The target is a periplasmic protein.

Target sequence: MHGRLYLIALLLAGPALASEPSRYSYDEAPTDGYMYAVRYKQAKLACESLPDDLEADYAKAMRLTKEANPEFERTFVKGLAADLRWRKPATPEDQHLECDQSQHALRVTVSLARQWFPGAW

Starting binder sequence: MRRRIRRIANRLKRILRRLIRFVRRLKRRIFRIFERRAKRGGGKDGSRGQRIFFRIMSILDYLQLLLKSIYDVVSDIYNRLAD

Backbone model:
């Protein structure tokens, strides 16, 4: 019987949850570990180097997300092991574009973590 | 006037919350489809599929960031009107 648990959860989910912009959610959990690993691998392949501040911010975002996500490590290991089958683009222009897109993906990921864990930044 | 704007803001926040959850579920569904294909992919065509997948996921991440940013703006407007 889940009726009593539902009513208790409604009472506990009071003003704090309603007023918060958004908390990091378990709905993120199955994908985040894998995507953190794969995005970093892709960026390292596509770019000659990454800005030091971006690497530091991404590492911090990853630590915070791992601490909040019980499934992070399981999927992260899969992401590290994934064969990306990356091939160098045919032209320097395409490689530059891929590097820019890869860095942007890291920056968006950091921005999401800043929104989910505002007190840690 | 303030009560009516706060009610509209609360409805908008609810809609945005639902959209954010929908995007999260869509990311999860696309991720599982890609994971299955990555196990069976090979050769030259596998790298194109990987690039398309990463681009789609990056677009969805950006959409998620945008929706949450709008949610935060709406919440800030609500809080200022509550003063």
């Amino acid at each position: 019987m889940h009726g009593r648990l539902y009513l208790i959860a409604l009472l506990l989910a009071g003003p704090a949850l309603a007023s918060e912009p958004s908390r990091y959610s378990y709905d993120e959990a199955p994908t985040d570990g894998y995507m953190y690993a794969v995005r970093y691998k892709q960026a390292k392949l596509a770019c000659e180097s990454l800005p030091d501040d971006l690497e530091a911010d991404y590492a911090k975002a990853m630590r915070l997300t791992k601490e909040a996500n019980p499934e992070f490590e399981r999927t992260f290991v899969k992401g590290l092991a994934a064969d990306l089958r990356w091939r160098k683009p045919a032209t320097p222009e395409d490689q530059h574009l891929e590097c820019d897109q890869s860095q942007h993906a890291l920056r968006v990921t950091v921005s999401l973590a800043r929104q989910w864990f505002p007190g840690a930044w | 006037m303030r009560r009516r704007i706060r009610r509209i803001a609360n409805r908008l926040k609810r809609i945005l919350r639902r959209l954010i959850r929908f995007v999260r579920r869509l990311k999860r569904r696309i991720f599982r489809i890609f994971e299955r294909r990555a196990k069976r992919g090979g050769g030259k065509d596998g790298s194109r599929g990987q690039r398309i997948f990463f681009r789609i996921m990056s677009i969805l991440d950006y959409l998620q960031l945008l929706l949450k940013s709008i949610y935060d703006v709406v919440s800030d407007i609500y809080n200022r009107l509550a003063d």

Every structure and outcome described here was a computer prediction, and none was measured in the laboratory.

## Variant 1: L65->K

The swap L65->K, in the binder's second helix, gave a predicted loss. Leucine had rested against V108, S111, L112 and Q115 on a target helix, whereas the lysine variant could not be placed with confidence. Pressing a charge against this partly hydrophobic patch was probably unfavorable. The starting design remained the running best.

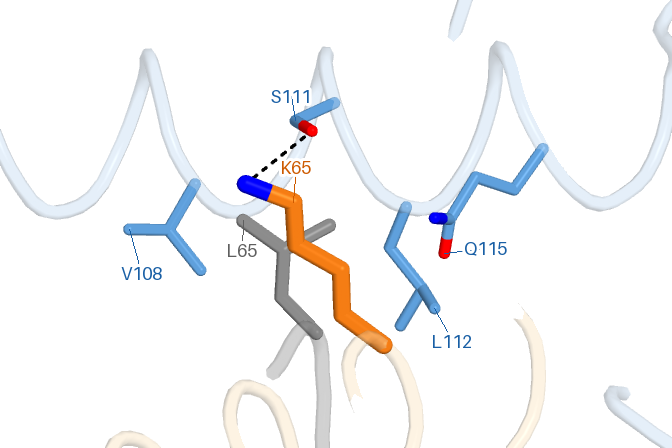
L65->K beside target V108, S111, L112 and Q115, with the old side chain gray, the new one orange and the target's residues blue. The close-ups each come from a single predicted structure, whose polar contacts are dashed; some don't hold up in repeat predictions, and the text doesn't count them.

## Variant 2: K27->L/F53->I

With K27->L/F53->I, predicted binding was greatly reduced. K27, in the binder's first helix, had formed a salt bridge with target E28, and F53, in the second, had lain against target M35. No reliable binding arrangement emerged for the variant. Losing the charge, the aromatic ring or both could have been responsible.

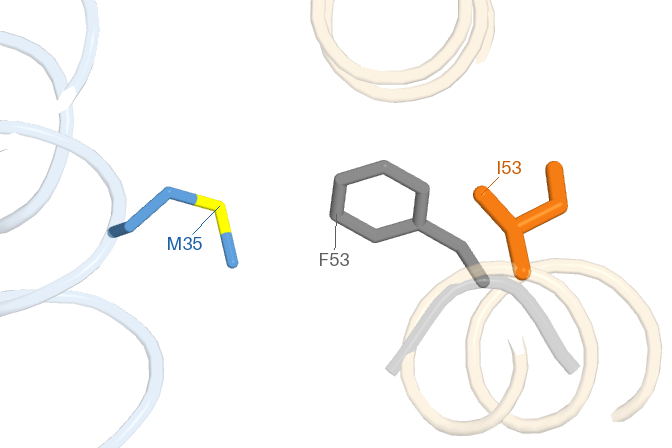
F53->I near target M35.

## Variant 3: K13->E

K13->E, in the first helix, underperformed in silico. The lysine had made no persistent contact with the target, yet the variant's placement became uncertain. The contacts did not explain this, although a charge reversal can act at a distance.

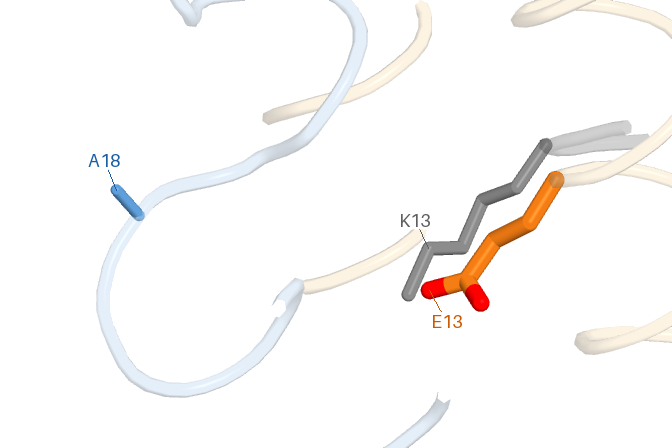
K13->E, shown with target A18.

## Variant 4: S69->T

The predicted effect of S69->T, in the second helix, was negative. Serine had hydrogen-bonded to target Q115, and the threonine variant found no dependable position on the target. Since threonine keeps the hydroxyl, its extra methyl group may have hindered the geometry of that bond.

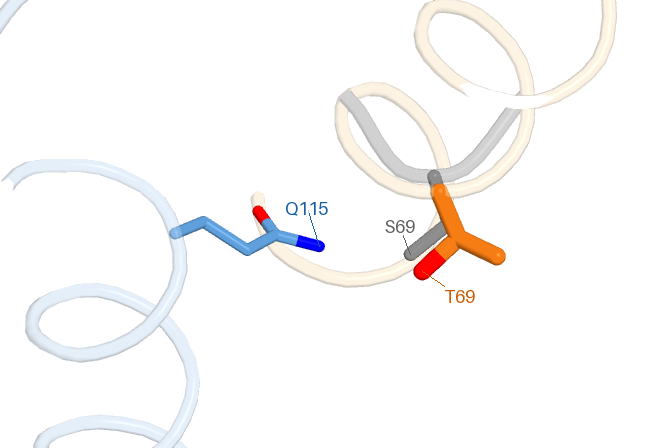
S69->T near target Q115, with the variant laid onto the earlier design's pose.

## Variant 5: Y71->W

Y71->W left predicted binding essentially unchanged. The tyrosine, late in the second helix, had leaned on P21 in a target loop, and tryptophan kept that contact while reaching S22. Either ring apparently covered the proline adequately. The swap was not retained.

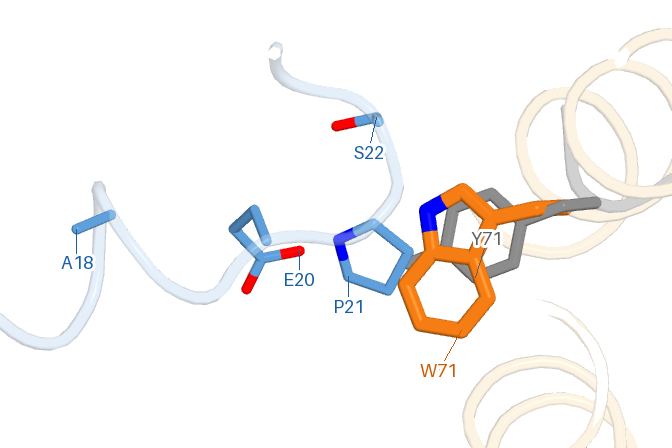
Y71->W with target A18, E20, P21 and S22.

## Variant 6: K39->D

K39->D, near the end of the first helix, produced a predicted gain. Lysine had had no regular partner, but aspartate formed a salt bridge with target K78. The swap plausibly turned repulsion between like charges into attraction. This variant became the running best, and D39 was carried forward.

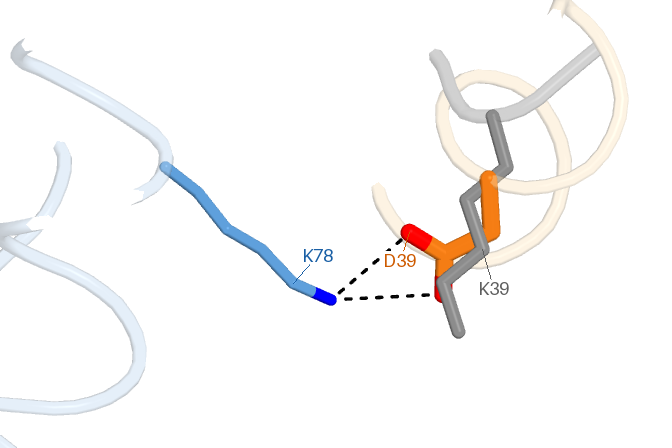
K39->D near target K78, with the old binder laid onto the new pose.

## Variant 7: Q50->I/L65->T

Q50->I/L65->T, both in the second helix, came out behind the running best in the prediction. Q50 had hydrogen-bonded to the backbone of target D83, which an isoleucine side chain cannot do, and I50 only grazed D83 and L84. T65 stayed against target L112 and made a backbone hydrogen bond to Q115, but gave up leucine's packing with S111 and Q115. Binder F54 gained contact with target Q42. Either the lost bond at 50 or the more polar side chain at 65 might have caused the decline.

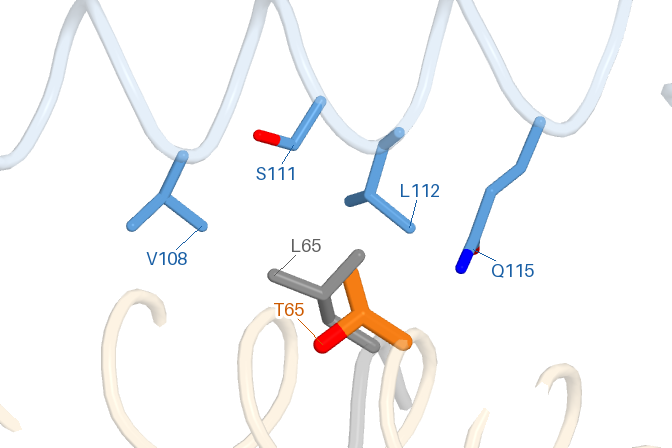
L65->T among target V108, S111, L112 and Q115.

## Variant 8: D61->M

Predicted binding was reduced by D61->M, in the middle of the second helix. Aspartate had paired with target R39 while touching L112. Methionine lay against R39, V108 and L112 but could form no salt bridge. Nearby, binder Q64 lost its packing with target L112 and binder L65 with Q115, although binder R24 gained target P21. The charge pair was probably worth more than the added nonpolar contact.

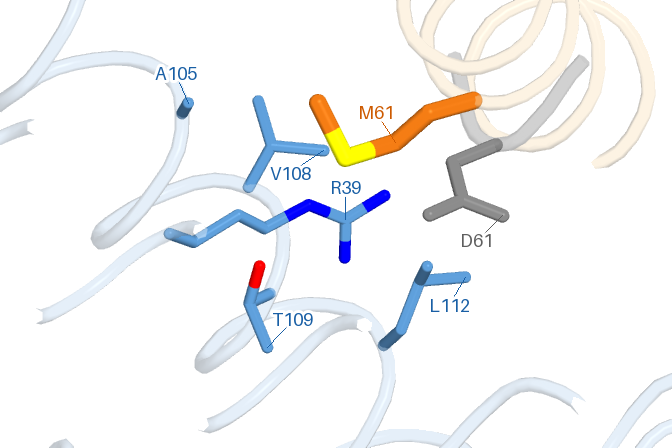
D61->M with target R39, A105, V108, T109 and L112.

## Variant 9: F31->Y

F31->Y, in the first helix, led to a predicted loss. Phenylalanine had nestled among target P30, T31, Y34 and T75, and tyrosine kept all but P30. Hydrogen bonds from binder R24 and Q50 to the target backbone, at R23 and D83 respectively, also disappeared. The added hydroxyl may have nudged the ring enough to disturb distant parts of the interface.

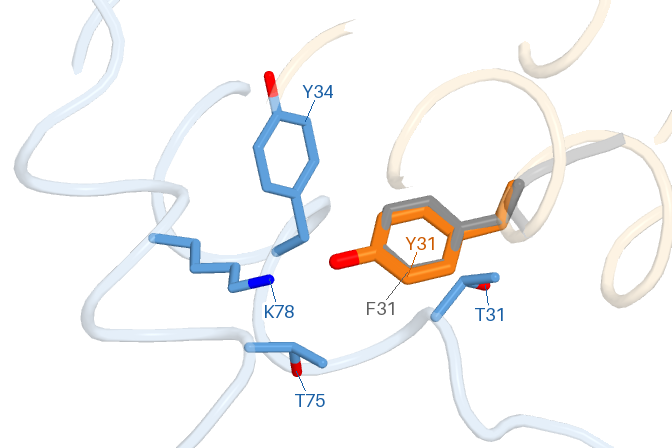
F31->Y with target T31, Y34, T75 and K78, the old binder laid onto the new pose.

## Variant 10: K68->R

The variant K68->R fell behind in the prediction. This second-helix lysine had lain along target P21, S22 and Q115. Arginine kept Q115 and formed a salt bridge with E20, but left P21 and S22. The site seemed to value close packing above a new charge pair.

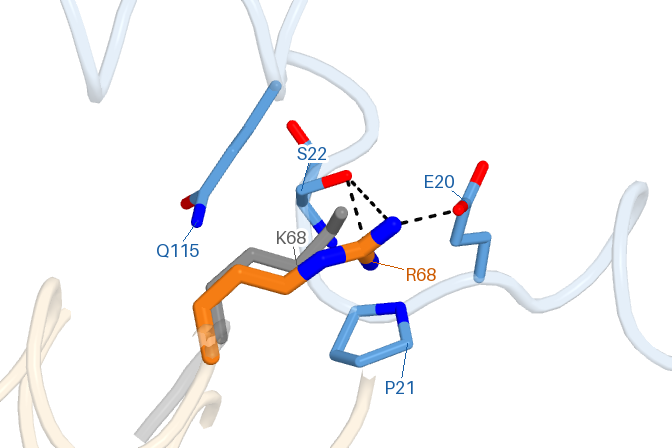
K68->R with target E20, P21, S22 and Q115, the old binder laid onto the new pose.

## Variant 11: R32->Y/L65->I

R32->Y/L65->I came out level with the running best in the prediction. In the first helix, R32 had had no lasting contact, and tyrosine merely brushed target P30. I65 kept target L112 and Q115, lost S111 and added a backbone hydrogen bond to Q115. Binder Y62 engaged target H104 and V108, while binder Q64 slipped off L112. These changes may have offset one another, and neither swap was kept.

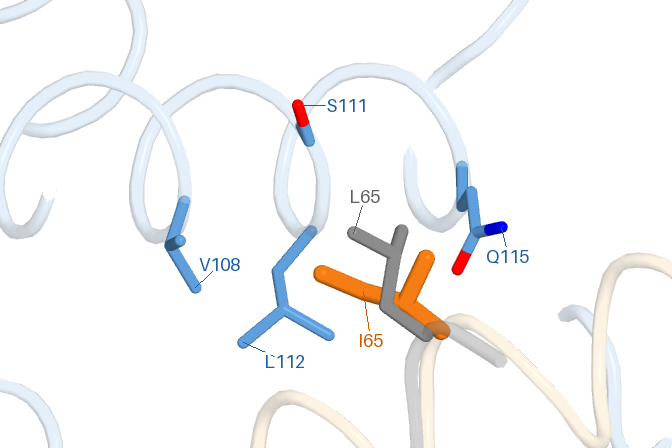
L65->I among target V108, S111, L112 and Q115.

## Variant 12: E35->T

E35->T, in the first helix, had no clear predicted effect. Glutamate had formed salt bridges with target R74 and K78, whereas the short, neutral threonine held no steady partner. Binder F54 also lost contact with target M35. The contacts alone did not explain this tolerance, though exposed salt bridges often contribute little, and binder D39 remained available to K78. E35 stayed in the running best.

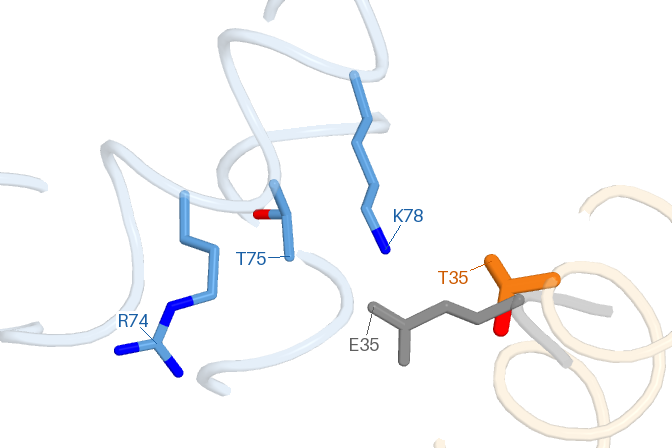
E35->T near target R74, T75 and K78.

## Variant 13: L65->V

L65->V outperformed the running best in silico. Valine preserved leucine's contacts with target S111, L112 and Q115 and added a backbone hydrogen bond to Q115. Binder Y62 settled against target V108, and binder R28 formed a salt bridge with target D27, although R28 left target P30 and binder F54 left target M35.

The backbone bond was unlikely to be the whole explanation, because the threonine and isoleucine variants had also made it. A compact, nonpolar side chain probably let the helices sit closely while still covering the patch. V65 joined D39 in the new running best.

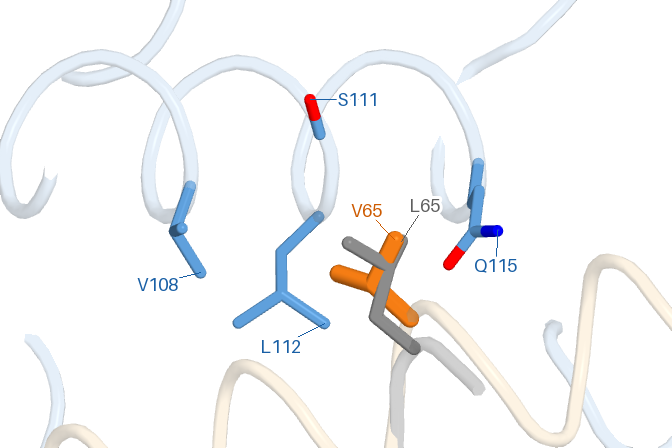
L65->V among target V108, S111, L112 and Q115.

## Variant 14: F34->Y/F53->V

F34->Y/F53->V caused a large predicted loss. The binder's F34, in the first helix, had pressed against target Y34, and its F53 against target Y34 and M35. The new tyrosine scarcely reached the target, and valine had no consistent contact. The binder shifted, with R51 and F54 meeting target W86 and R87, while its S47 lost target R85 and its R24 and Q50 lost their hydrogen bonds to the target backbone. Both variants lacking F53 had fared very poorly, suggesting that this ring helped seat the binder, but each carried a second swap.

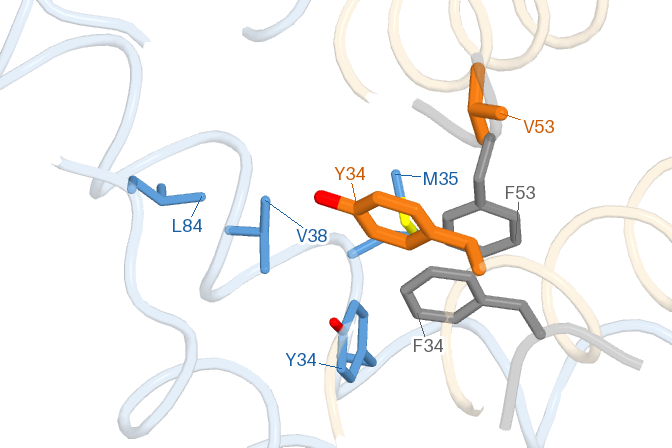
F34->Y/F53->V with target Y34, M35, V38 and L84.

## Variant 15: R25->T/K68->E

The predicted effect of R25->T/K68->E was strongly negative. In the first helix, R25 had only skimmed target D27, and threonine did little more at E28. K68 had packed against target S22 and Q115, but glutamate lost this hold. As the binder moved, its R21 and R28 met target E28 and P30, but R28 lost its salt bridge with target D27, and binder R24 its bond to the backbone of target R23. Both swaps made the binder less positive near an acidic stretch of the target, so either could have contributed.

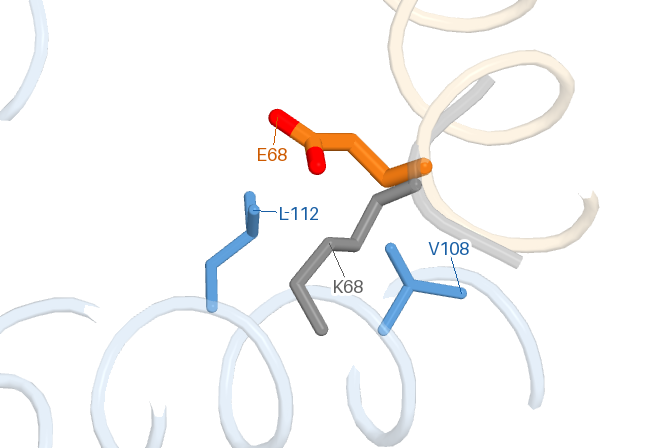
K68->E, shown with target V108 and L112, the old binder laid onto the new pose.

## Variant 16: M57->Q/K68->I

Predicted binding was improved by M57->Q/K68->I, both in the second helix. M57 had touched target T31 and M35, and glutamine kept only M35. Isoleucine reproduced lysine's packing with target S22 and Q115, while binder R28 and F54 regained target P30 and M35. An uncharged side chain may have suited position 68, consistent with the arginine and glutamate variants, but the gain could not be assigned to one swap. Both were carried into the running best.

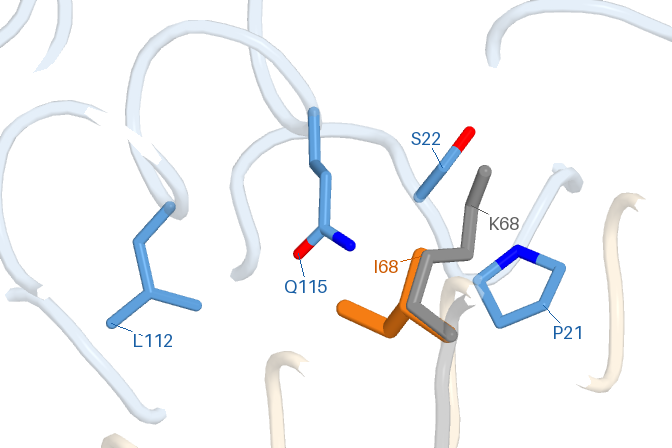
K68->I with target P21, S22, L112 and Q115.

## Variant 17: I20->V/Y71->M

I20->V/Y71->M underperformed in silico. I20, in the first helix, and Y71, in the second, had both rested on target P21, and Y71 had also hydrogen-bonded to target E20. Neither replacement maintained a contact. Binder R24 picked up target W116, while binder Q64 lost L112. The shorter valine and the ringless methionine probably left the proline poorly covered, though their separate effects were unknown.

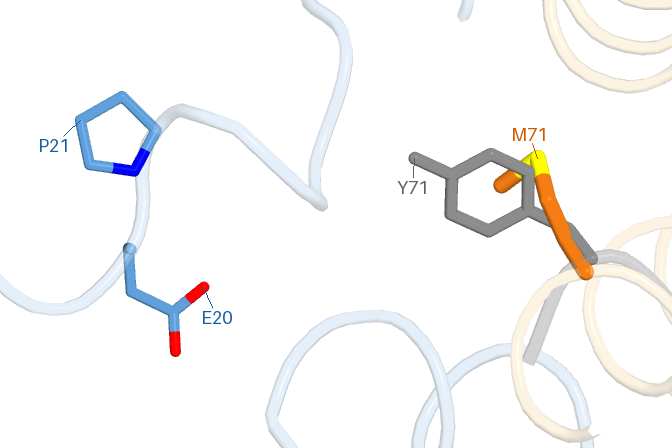
Y71->M near target E20 and P21.

## What the predictions favored

The best design overall was variant 16, which carried K39->D/M57->Q/L65->V/K68->I. It had a confidently modelled interface and showed a large predicted gain over the start.

Final binder sequence: MRRRIRRIANRLKRILRRLIRFVRRLKRRIFRIFERRADRGGGKDGSRGQRIFFRIQSILDYLQVLLISIYDVVSDIYNRLAD

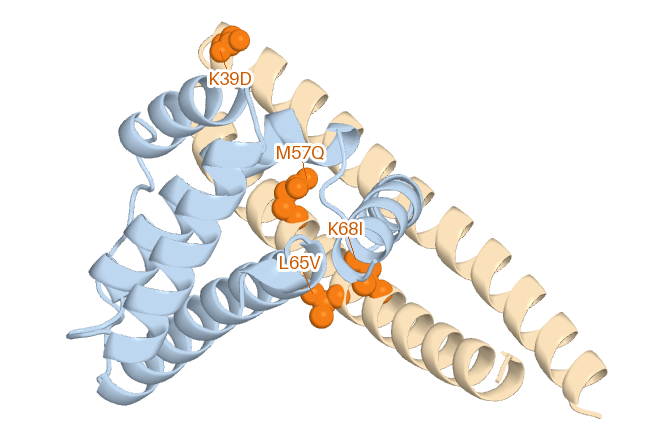
The final complex, with the target pale blue, the binder pale orange and the side chains that differ from the start as orange spheres.

The predictions favored nonpolar packing supported by matched charges. Binder F31, F34, F53 and F54 covered the target surface around P30, T31, Y34, M35 and V38. Phenylalanine was preferred to tyrosine at 31, while the case for keeping F34 and F53 rested on paired swaps. Against target S111, L112 and Q115, binder position 65 did best with a small hydrophobic residue, accompanied by serine at 69 and, on less direct evidence, isoleucine at 68. Target P21 was best covered by binder I20 and an aromatic ring at 71.

Acidic residues were favored at binder positions 39 and 61, facing target K78 and R39, whereas binder E35 appeared dispensable. Basic residues at binder positions 24, 25, 27 and 28 complemented target D27 and E28, and binder Q50 held the target backbone at D83, though none of these was tested alone. The predictions argued against lysine at 65, threonine at 69, arginine at 68, glutamate at 13, and trading the salt bridge at 61 for hydrophobic bulk.